Student: A phenylalanine stands on a loop at this site, its aromatic ring a possible resting place for a binder. The target is PTS glucose transporter subunit IIA from Erysipelotrichaceae, or possibly one domain of it.

Its sequence is: MLNLFKKEIQICSPVAGRTQNIESVNDPMFSQKMMGDGIAISPSEGKFYAVESGVLSAFFPTMHAYGITCDNGVEILVHLGIDTVNANGNGFTSTKKQGDRIEKGDLIITVDLDNLKQTYDMTTMVVITNLNNKTIIKKNIDQNVTHSDTILTLK

The starting design, a 68-residue minibinder, is: NELLEEVIEILRPTKNDPEKTMELVKELKEELAKIDVSEETREEVEKFLDRMGELDEVKMAIEEANNQ

Predicted complex (target, then binder):
């Protein structure tokens, strides 16, 4: 079927920062798109938000990543930093739990960014783990963004 | 690292099949233990393989939640 009739889907940045190509991430799991295509953000603040409305379908006890199954069926993983599972939840806080209903722009995780940056590369990856028959038609690379700014457009 | 690149290319076709990915990760870890490579190369490839298993668990958790 022609994509001309499908509504565009706009994925917001999870965090204030500067966007970059996923290929530039210093982790081959992400830079080689093994988890899916997407975009990365070098965060400037420690508050991480829902990139779309849906269900918080994955939420690790270590809080270094969260997954959203969007209302439109797209599945998105937000991974906070590189090797940050090794922080064991130290420097991460949240009032959310797996299975929660979330709305675009809801606060999901707060991190002590200055402290974590002493040990970890905090580059954050937003990857589409299930496109649900959609295509990424635009990536807003090399932009300064806030959590209200669109970073990926799907159709 | 040429070995890491080969491992990535072996795993790439399975990226949408978590069970097959985890099976291959196990097999590749066993083969890595048998080959003669530098400790630095072994550590780099082992780290990648461990990461594949961990992130695959995230993808499976998302799929499981969607079945509810």
């Amino acid at each position: 079927m022609l994509n001309l009739f499908k509504k565009e889907i706009q994925i917001c940045s999870p965090v204030a920062g500067r966007t970059q190509n996923i290929e530039s991430v210093n982790d081959p799991m992400f830079s080689q798109k093994m988890m899916g295509d997407g975009i990365a953000i070098s965060p400037s603040e420690g508050k991480f938000y829902a990139v779309e409305s849906g269900v918080l379908s994955a939420f690790f006890p270590t809080m270094h990543a969260y997954g959203i199954t969007c209302d439109n069926g797209v599945e998105i993983l937000v991974h906070l930093g590189i090797d940050t599972v090794n922080a064991n939840g130290n420097g991460f806080t949240s009032t959310k739990k797996q299975g929660d209903r979330i709305e675009k722009g809801d606060l999901i995780i707060t991190v002590d960014l200055d402290n974590l940056k002493q040990t970890y590369d905090m580059t954050t990856m937003v990857v589409i783990t299930n496109l649900n028959n959609k295509t990424i038609i635009k990536k807003n690379i090399d932009q300064n963004v806030t959590h209200s700014d669109t970073i990926l457009t799907l159709k | 690292n040429e070995l890491l690149e080969e491992v990535i290319e072996i795993l790439r076709p399975t990226k949408n099949d978590p069970e097959k990915t985890m099976e291959l990760v196990k097999e590749l870890k066993e083969e890595l233990a048998k080959i003669d490579v530098s400790e630095e190369t072994r550590e780099e490839v082992e780290k990648f393989l461990d990461r594949m298993g961990e992130l695959d668990e995230v993808k499976m958790a998302i799929e499981e939640a969607n079945n509810q």

Tutor: Every structure and outcome here is computed, so each verdict reflects a predicted interface and never a laboratory measurement. At the outset, the model cannot place the binder on the target with confidence.

Student: What does A65V do, in the binder's third helix?

Tutor: It makes no appreciable predicted difference. With either alanine or valine the binder's placement is uncertain, so there are no contacts to compare, and the starting design remains the running best.

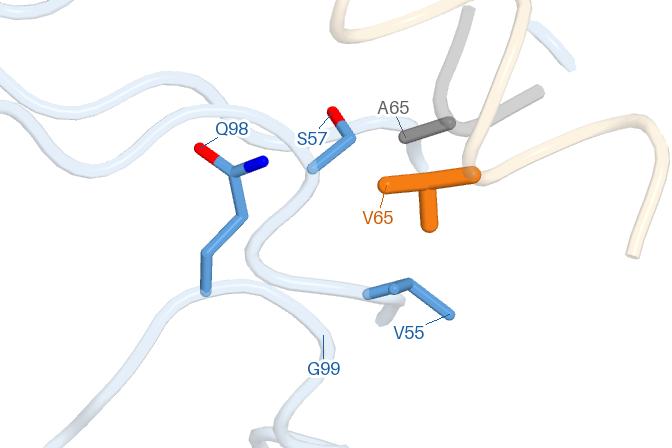
A65V near target V55 and S57, with the old side chain in gray, the new one in orange and target residues in blue. Dashes in these pictures mark polar contacts in a single prediction; some don't hold up in repeat predictions, and the text doesn't count them.

Student: And R51L, in the same helix?

Tutor: That is a predicted loss, and it is dropped. A long, positive side chain becomes a shorter, hydrophobic one, but neither design docks convincingly, so contacts cannot tell us why.

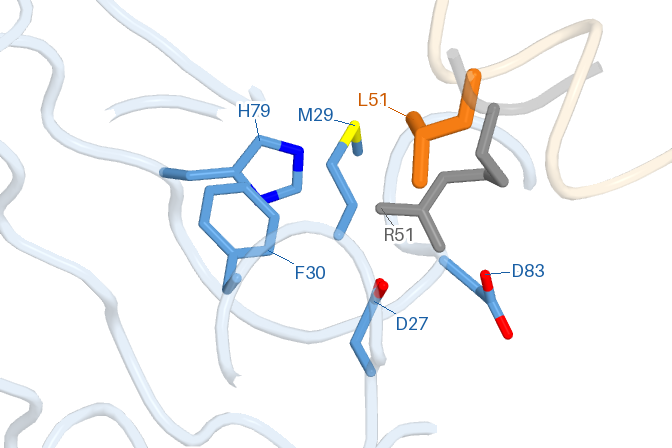
R51L with target D27, M29, F30, H79 and D83.

Student: What about I62M, also in the third helix?

Tutor: This variant is more likely to bind, by the model, and becomes the running best. A confident placement now appears, with the methionine lying against the target's strand residues A58, G67, E75 and I76. Unbranched and flexible, it may settle onto this surface more easily than isoleucine, especially where glycine leaves room.

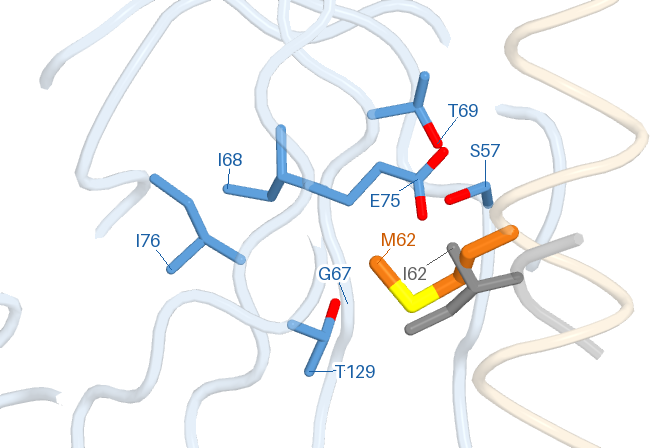
I62M with target residues including G67, E75 and I76.

Student: How does K15H fare, in the first helix?

Tutor: The prediction is essentially unchanged, so lysine stays. It only grazes target K33 and M34, and histidine only grazes M34. Such a peripheral position probably has little to offer either side chain.

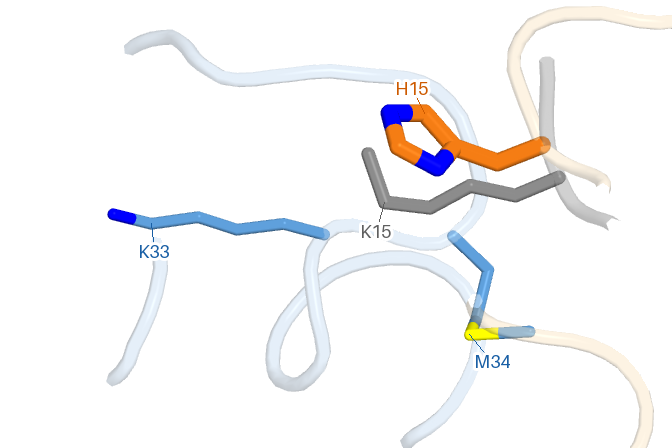
K15H beside target K33 and M34.

Student: Suppose A65V is made now, with the binder's M62 in place?

Tutor: It brings a predicted gain and is carried forward. Alanine just brushes target S57 and T69, whereas valine sits firmly against both and reaches target V55. Its extra methyl groups seem to fill a gap over the strands. The same mutation did nothing earlier, which suggests that added packing helps only once the helix has a place to sit.

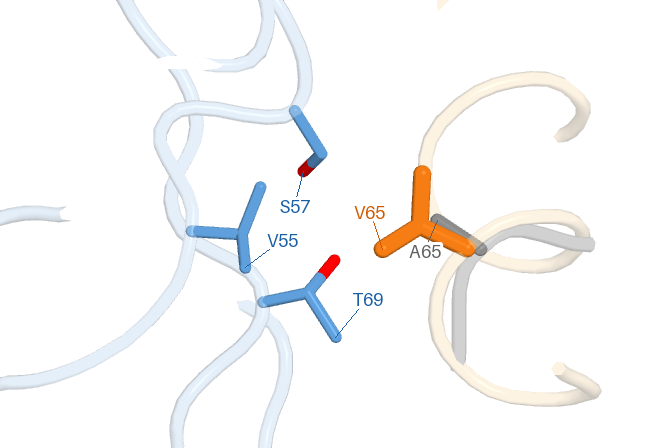
A65V with target V55, S57 and T69.

Student: What happens with L4V, near the start of the first helix?

Tutor: The model rates it less likely to bind, so leucine is retained. Its faint contact with target P28 disappears. Farther away, binder K59 leaves target T129, binder M62 loses a backbone hydrogen bond to target T69, and binder E63 no longer lies close to target E75. The small local change hardly explains the result, though valine's weaker preference for helices may contribute.

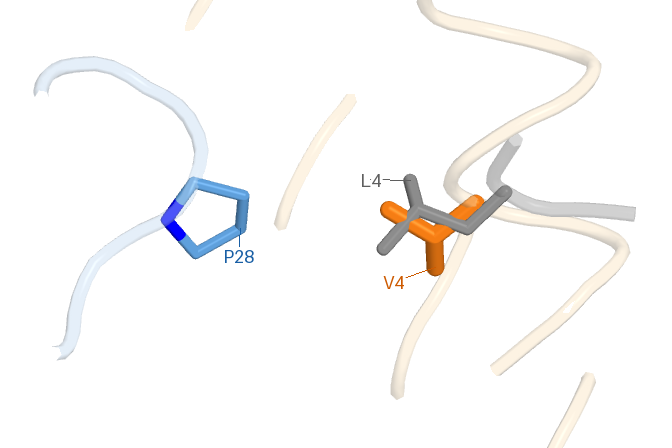
L4V near target P28.

Student: And R51Y?

Tutor: A large predicted loss rules it out. In the running best, arginine forms a salt bridge with target D27 and leans on target M29. With tyrosine, the model can no longer dock the binder reliably. The charge is gone, and a broad, rigid ring may also fit poorly here, but this variant cannot separate those effects.

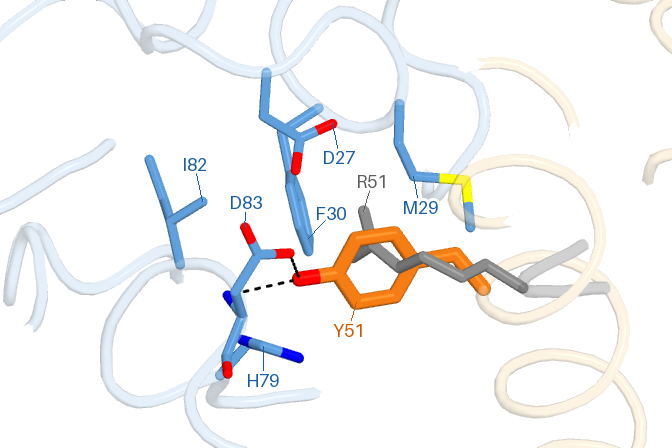
R51Y with target residues including D27, M29 and D83.

Student: What does V58E do, midway along the third helix?

Tutor: It leaves the binder far less likely to bind, by the model, and is discarded. Valine rests against target F60, the loop phenylalanine, while glutamate leaves the whole placement in doubt. Burying a carboxylate beside that ring would probably cost it its water without supplying a partner for the charge.

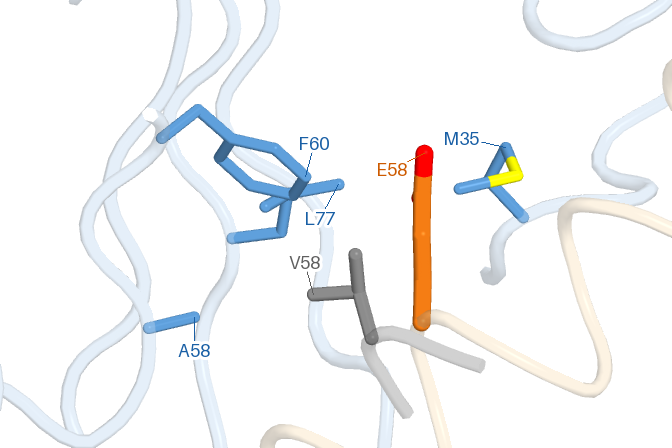
V58E with target M35, A58, F60 and L77.

Student: How about N66D, near the end of that helix?

Tutor: The result is a predicted loss, so asparagine stays. It touches target T69, G73 and E75, and hydrogen-bonds to both the G73 backbone and E75. Aspartate keeps only the contact with E75, now negative charge beside negative charge. The shapes are similar, so the likely cause is repulsion together with the loss of the amide's hydrogen-bond donor.

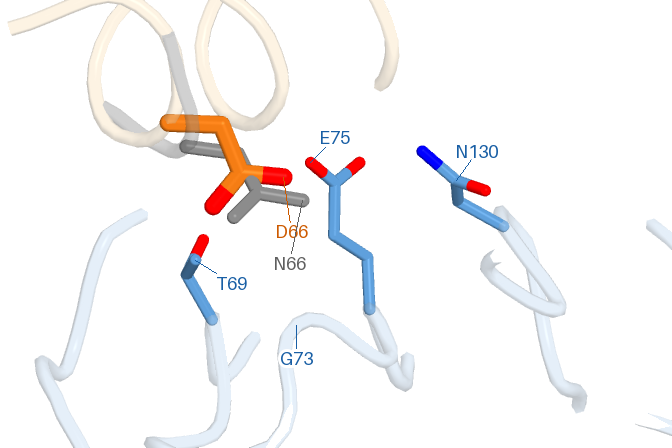
N66D with target T69, G73, E75 and N130.

Student: And V58M?

Tutor: That gives a large predicted gain and a new running best. Where valine meets only target F60, methionine also reaches the target's A58, A65, Y66 and L77. A long, nonpolar side chain appears to fill a recess that valine merely covers. Elsewhere, binder M62 trades target A58 and I76 for T129, and binder R12 picks up target M34.

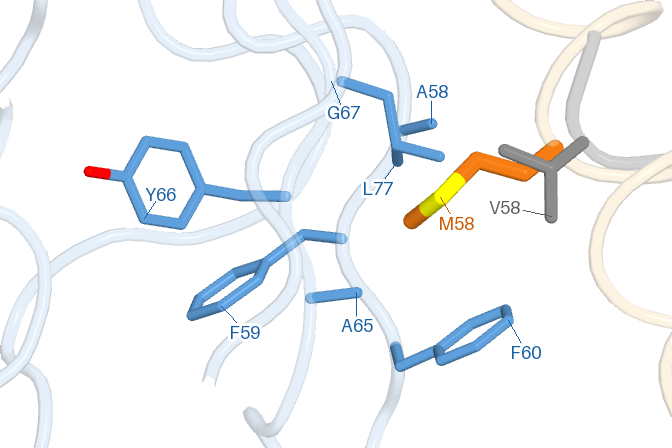
V58M with target residues including A58, F60, A65, Y66 and L77.

Student: What if I8G, in the first helix, comes together with L55M, in the third?

Tutor: The pair is far less likely to bind, by the model, and neither is kept. Beforehand, binder I8 lies against target M34, and binder L55 nestles among target M29, M35 and F60. Afterwards there is no dependable placement. Glycine removes a side chain and tends to loosen helices, while methionine reshapes a hydrophobic contact, so either or both could be responsible.

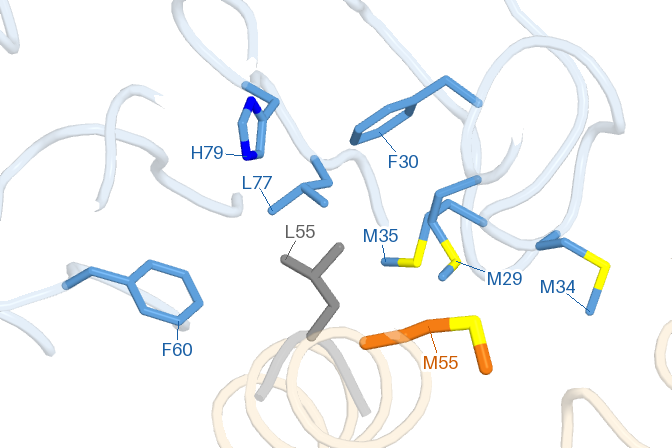
L55M with target residues including M29, M35 and F60.

Student: What comes of F48Y, early in the third helix?

Tutor: A predicted loss follows, and phenylalanine remains. Its ring touches target P28 and M29, whereas tyrosine holds only M29. The added hydroxyl may nudge the ring away from the proline on this nonpolar patch.

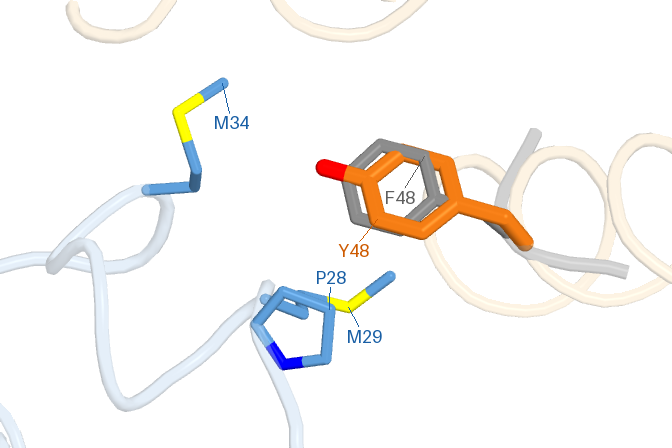
F48Y with target P28, M29 and M34.

Student: And L4M combined with L55F?

Tutor: Together they produce a large predicted loss and are set aside. Binder position 4 loses its light touch on target P28. At binder position 55, phenylalanine keeps target M35 and finds L77, but gives up M29 and F60. Binder M58 also loses the target's A65 and Y66, and binder R51 loses a salt bridge with target D83, though binder M62 regains target A58. The ring may be displacing the helix, but this pair alone cannot assign blame.

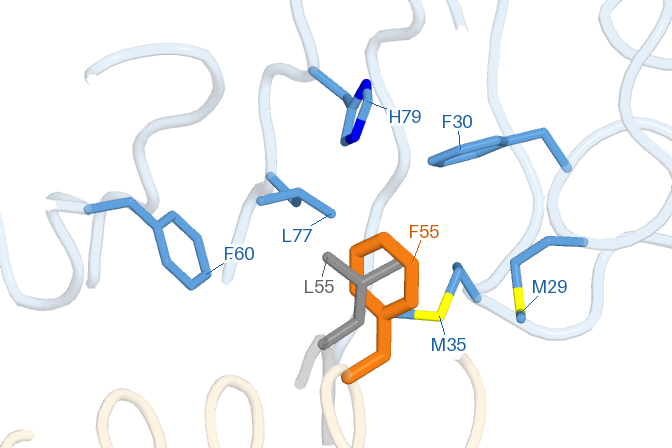
L55F with target residues including M29, M35, F60 and L77.

Student: What about M58Q?

Tutor: By the model, it is much less likely to bind, so methionine stays. The contacts with the target's A58, F60, A65, Y66 and L77 give way to an uncertain placement. Glutamine has similar length and no charge, which points to its polarity as the problem. That reading also fits glutamate's result here.

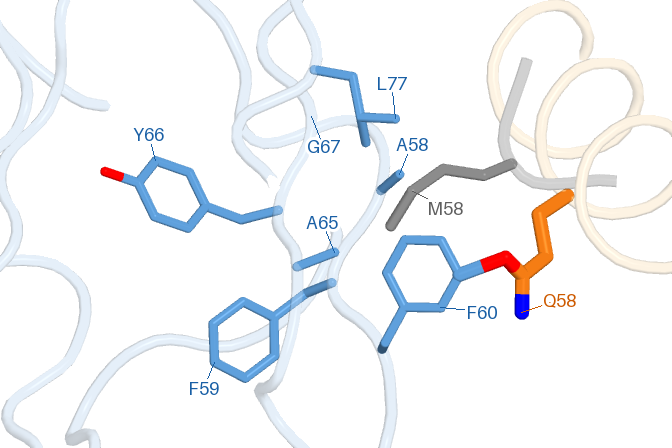
M58Q with target residues including A58, F60 and L77.

Student: How do K47R and F48L fare together?

Tutor: They amount to a predicted loss and are not adopted. Binder K47 has a salt bridge with target D83 that arginine fails to keep, despite carrying the same charge. Leucine at binder position 48 retains target M29 but loses P28, as tyrosine did. Meanwhile, binder I8 gains target P28 and binder L55 slips off target M29. Either mutation could account for the decline.

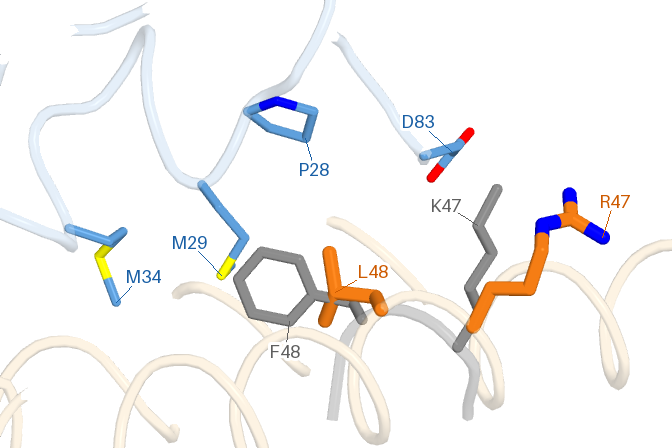
F48L and K47R with target P28, M29, M34 and D83.

Student: And R51L along with E63Q, both in the third helix?

Tutor: This combination is more likely to bind, by the model, and becomes the running best. Leucine gives up arginine's salt bridges with target D27 and D83 but stays against M29. Glutamine removes a negative charge near target E75 and only skims that residue. Binder E54 gains a hydrogen bond to target H64, while binder L55 loses target M29.

Relief of repulsion is a plausible benefit, but neither mutation is isolated in this setting, and R51L alone was a predicted loss in the starting design. The salt bridges do look dispensable here, hinting that tyrosine's trouble at this position involved its shape.

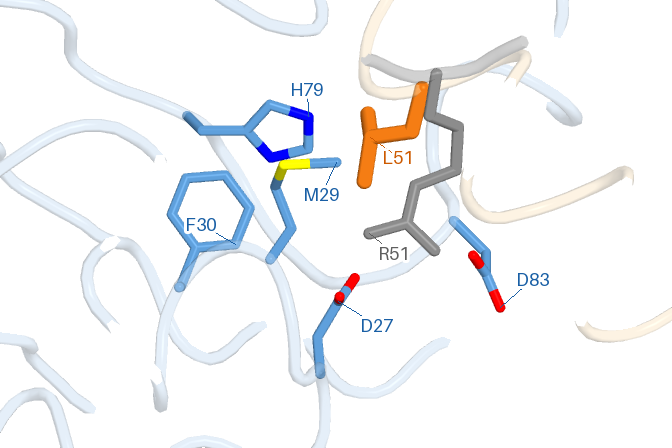
R51L with target D27, M29, F30, H79 and D83.

Student: What does L4M do by itself?

Tutor: The prediction holds about level, and leucine stays. The faint contact with target P28 vanishes at no evident cost, so its loss probably does not explain L4V. This also makes L55F the likelier culprit in the earlier pair, although the background has since changed.

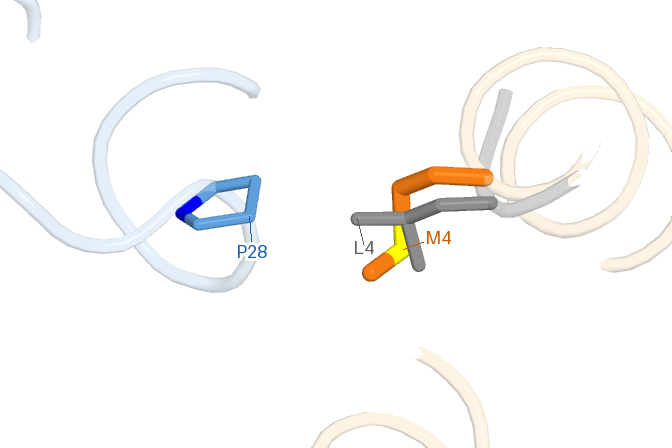
L4M near target P28.

Student: And N16D, in a binder loop?

Tutor: There is no real predicted change, so it is not carried forward. Neither side chain makes lasting contact with the target. Unlike the aspartate at binder position 66, this one has no acidic target neighbor to repel it.

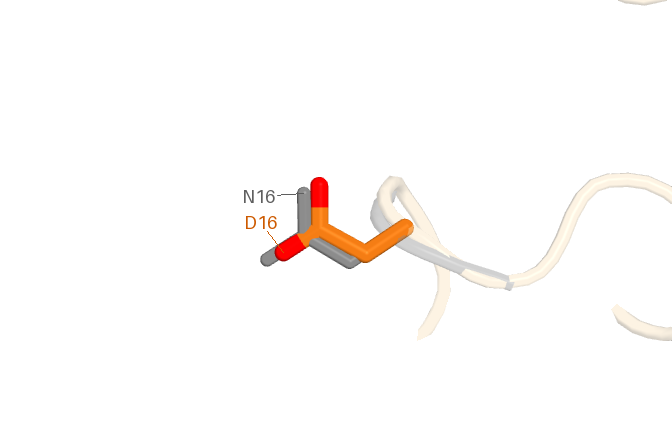
N16D, with no target residue close enough to be drawn.

Student: What about A61L, in the third helix?

Tutor: It is about as likely to bind, by the model, so alanine stays. Alanine lightly touches target S57 and A58, while leucine presses against target A58 and F60, and binder L55 gains target L77. The contacts do not explain why this extra packing earns nothing.

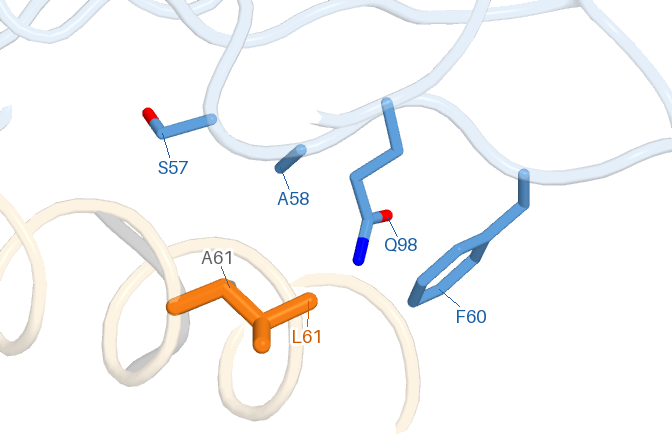
A61L with target S57, A58, F60 and Q98.

Student: Which design is best overall?

Tutor: The one carrying I62M, A65V, V58M, R51L and E63Q. It is a large predicted gain over the start, and the model is confident of its interface.

Its sequence is: NELLEEVIEILRPTKNDPEKTMELVKELKEELAKIDVSEETREEVEKFLDLMGELDEMKMAMQEVNNQ

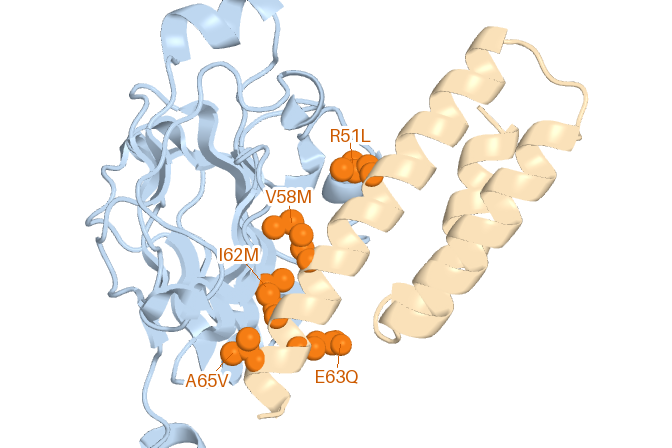
The whole final complex, with the target in pale blue, the binder in pale orange and the side chains that differ from the start as orange spheres.

Student: So what does this target want from a binder?

Tutor: The predictions favor a helix that lays nonpolar side chains across the target's strands and F60. Methionine suits binder position 58, reaching from target F60 to L77, and position 62, over target G67. Valine at binder position 65 covers target V55, S57 and T69. Binder L55, F48, L51 and M52 extend the packing over target P28, M29, F30, M34 and M35, with binder I8 also meeting M34.

Around the edges, the predictions favor asparagine at binder position 66, hydrogen-bonding to target G73 and E75. The best design also pairs binder K47 with target D83, binder E54 with target H64, and binder R12 with target Q32, though none of these is tested alone.

They disfavor polar or charged side chains at binder position 58, negative charge beside target E75, tyrosine at binder positions 48 and 51, valine at position 4 and, less certainly, an aromatic ring at position 55.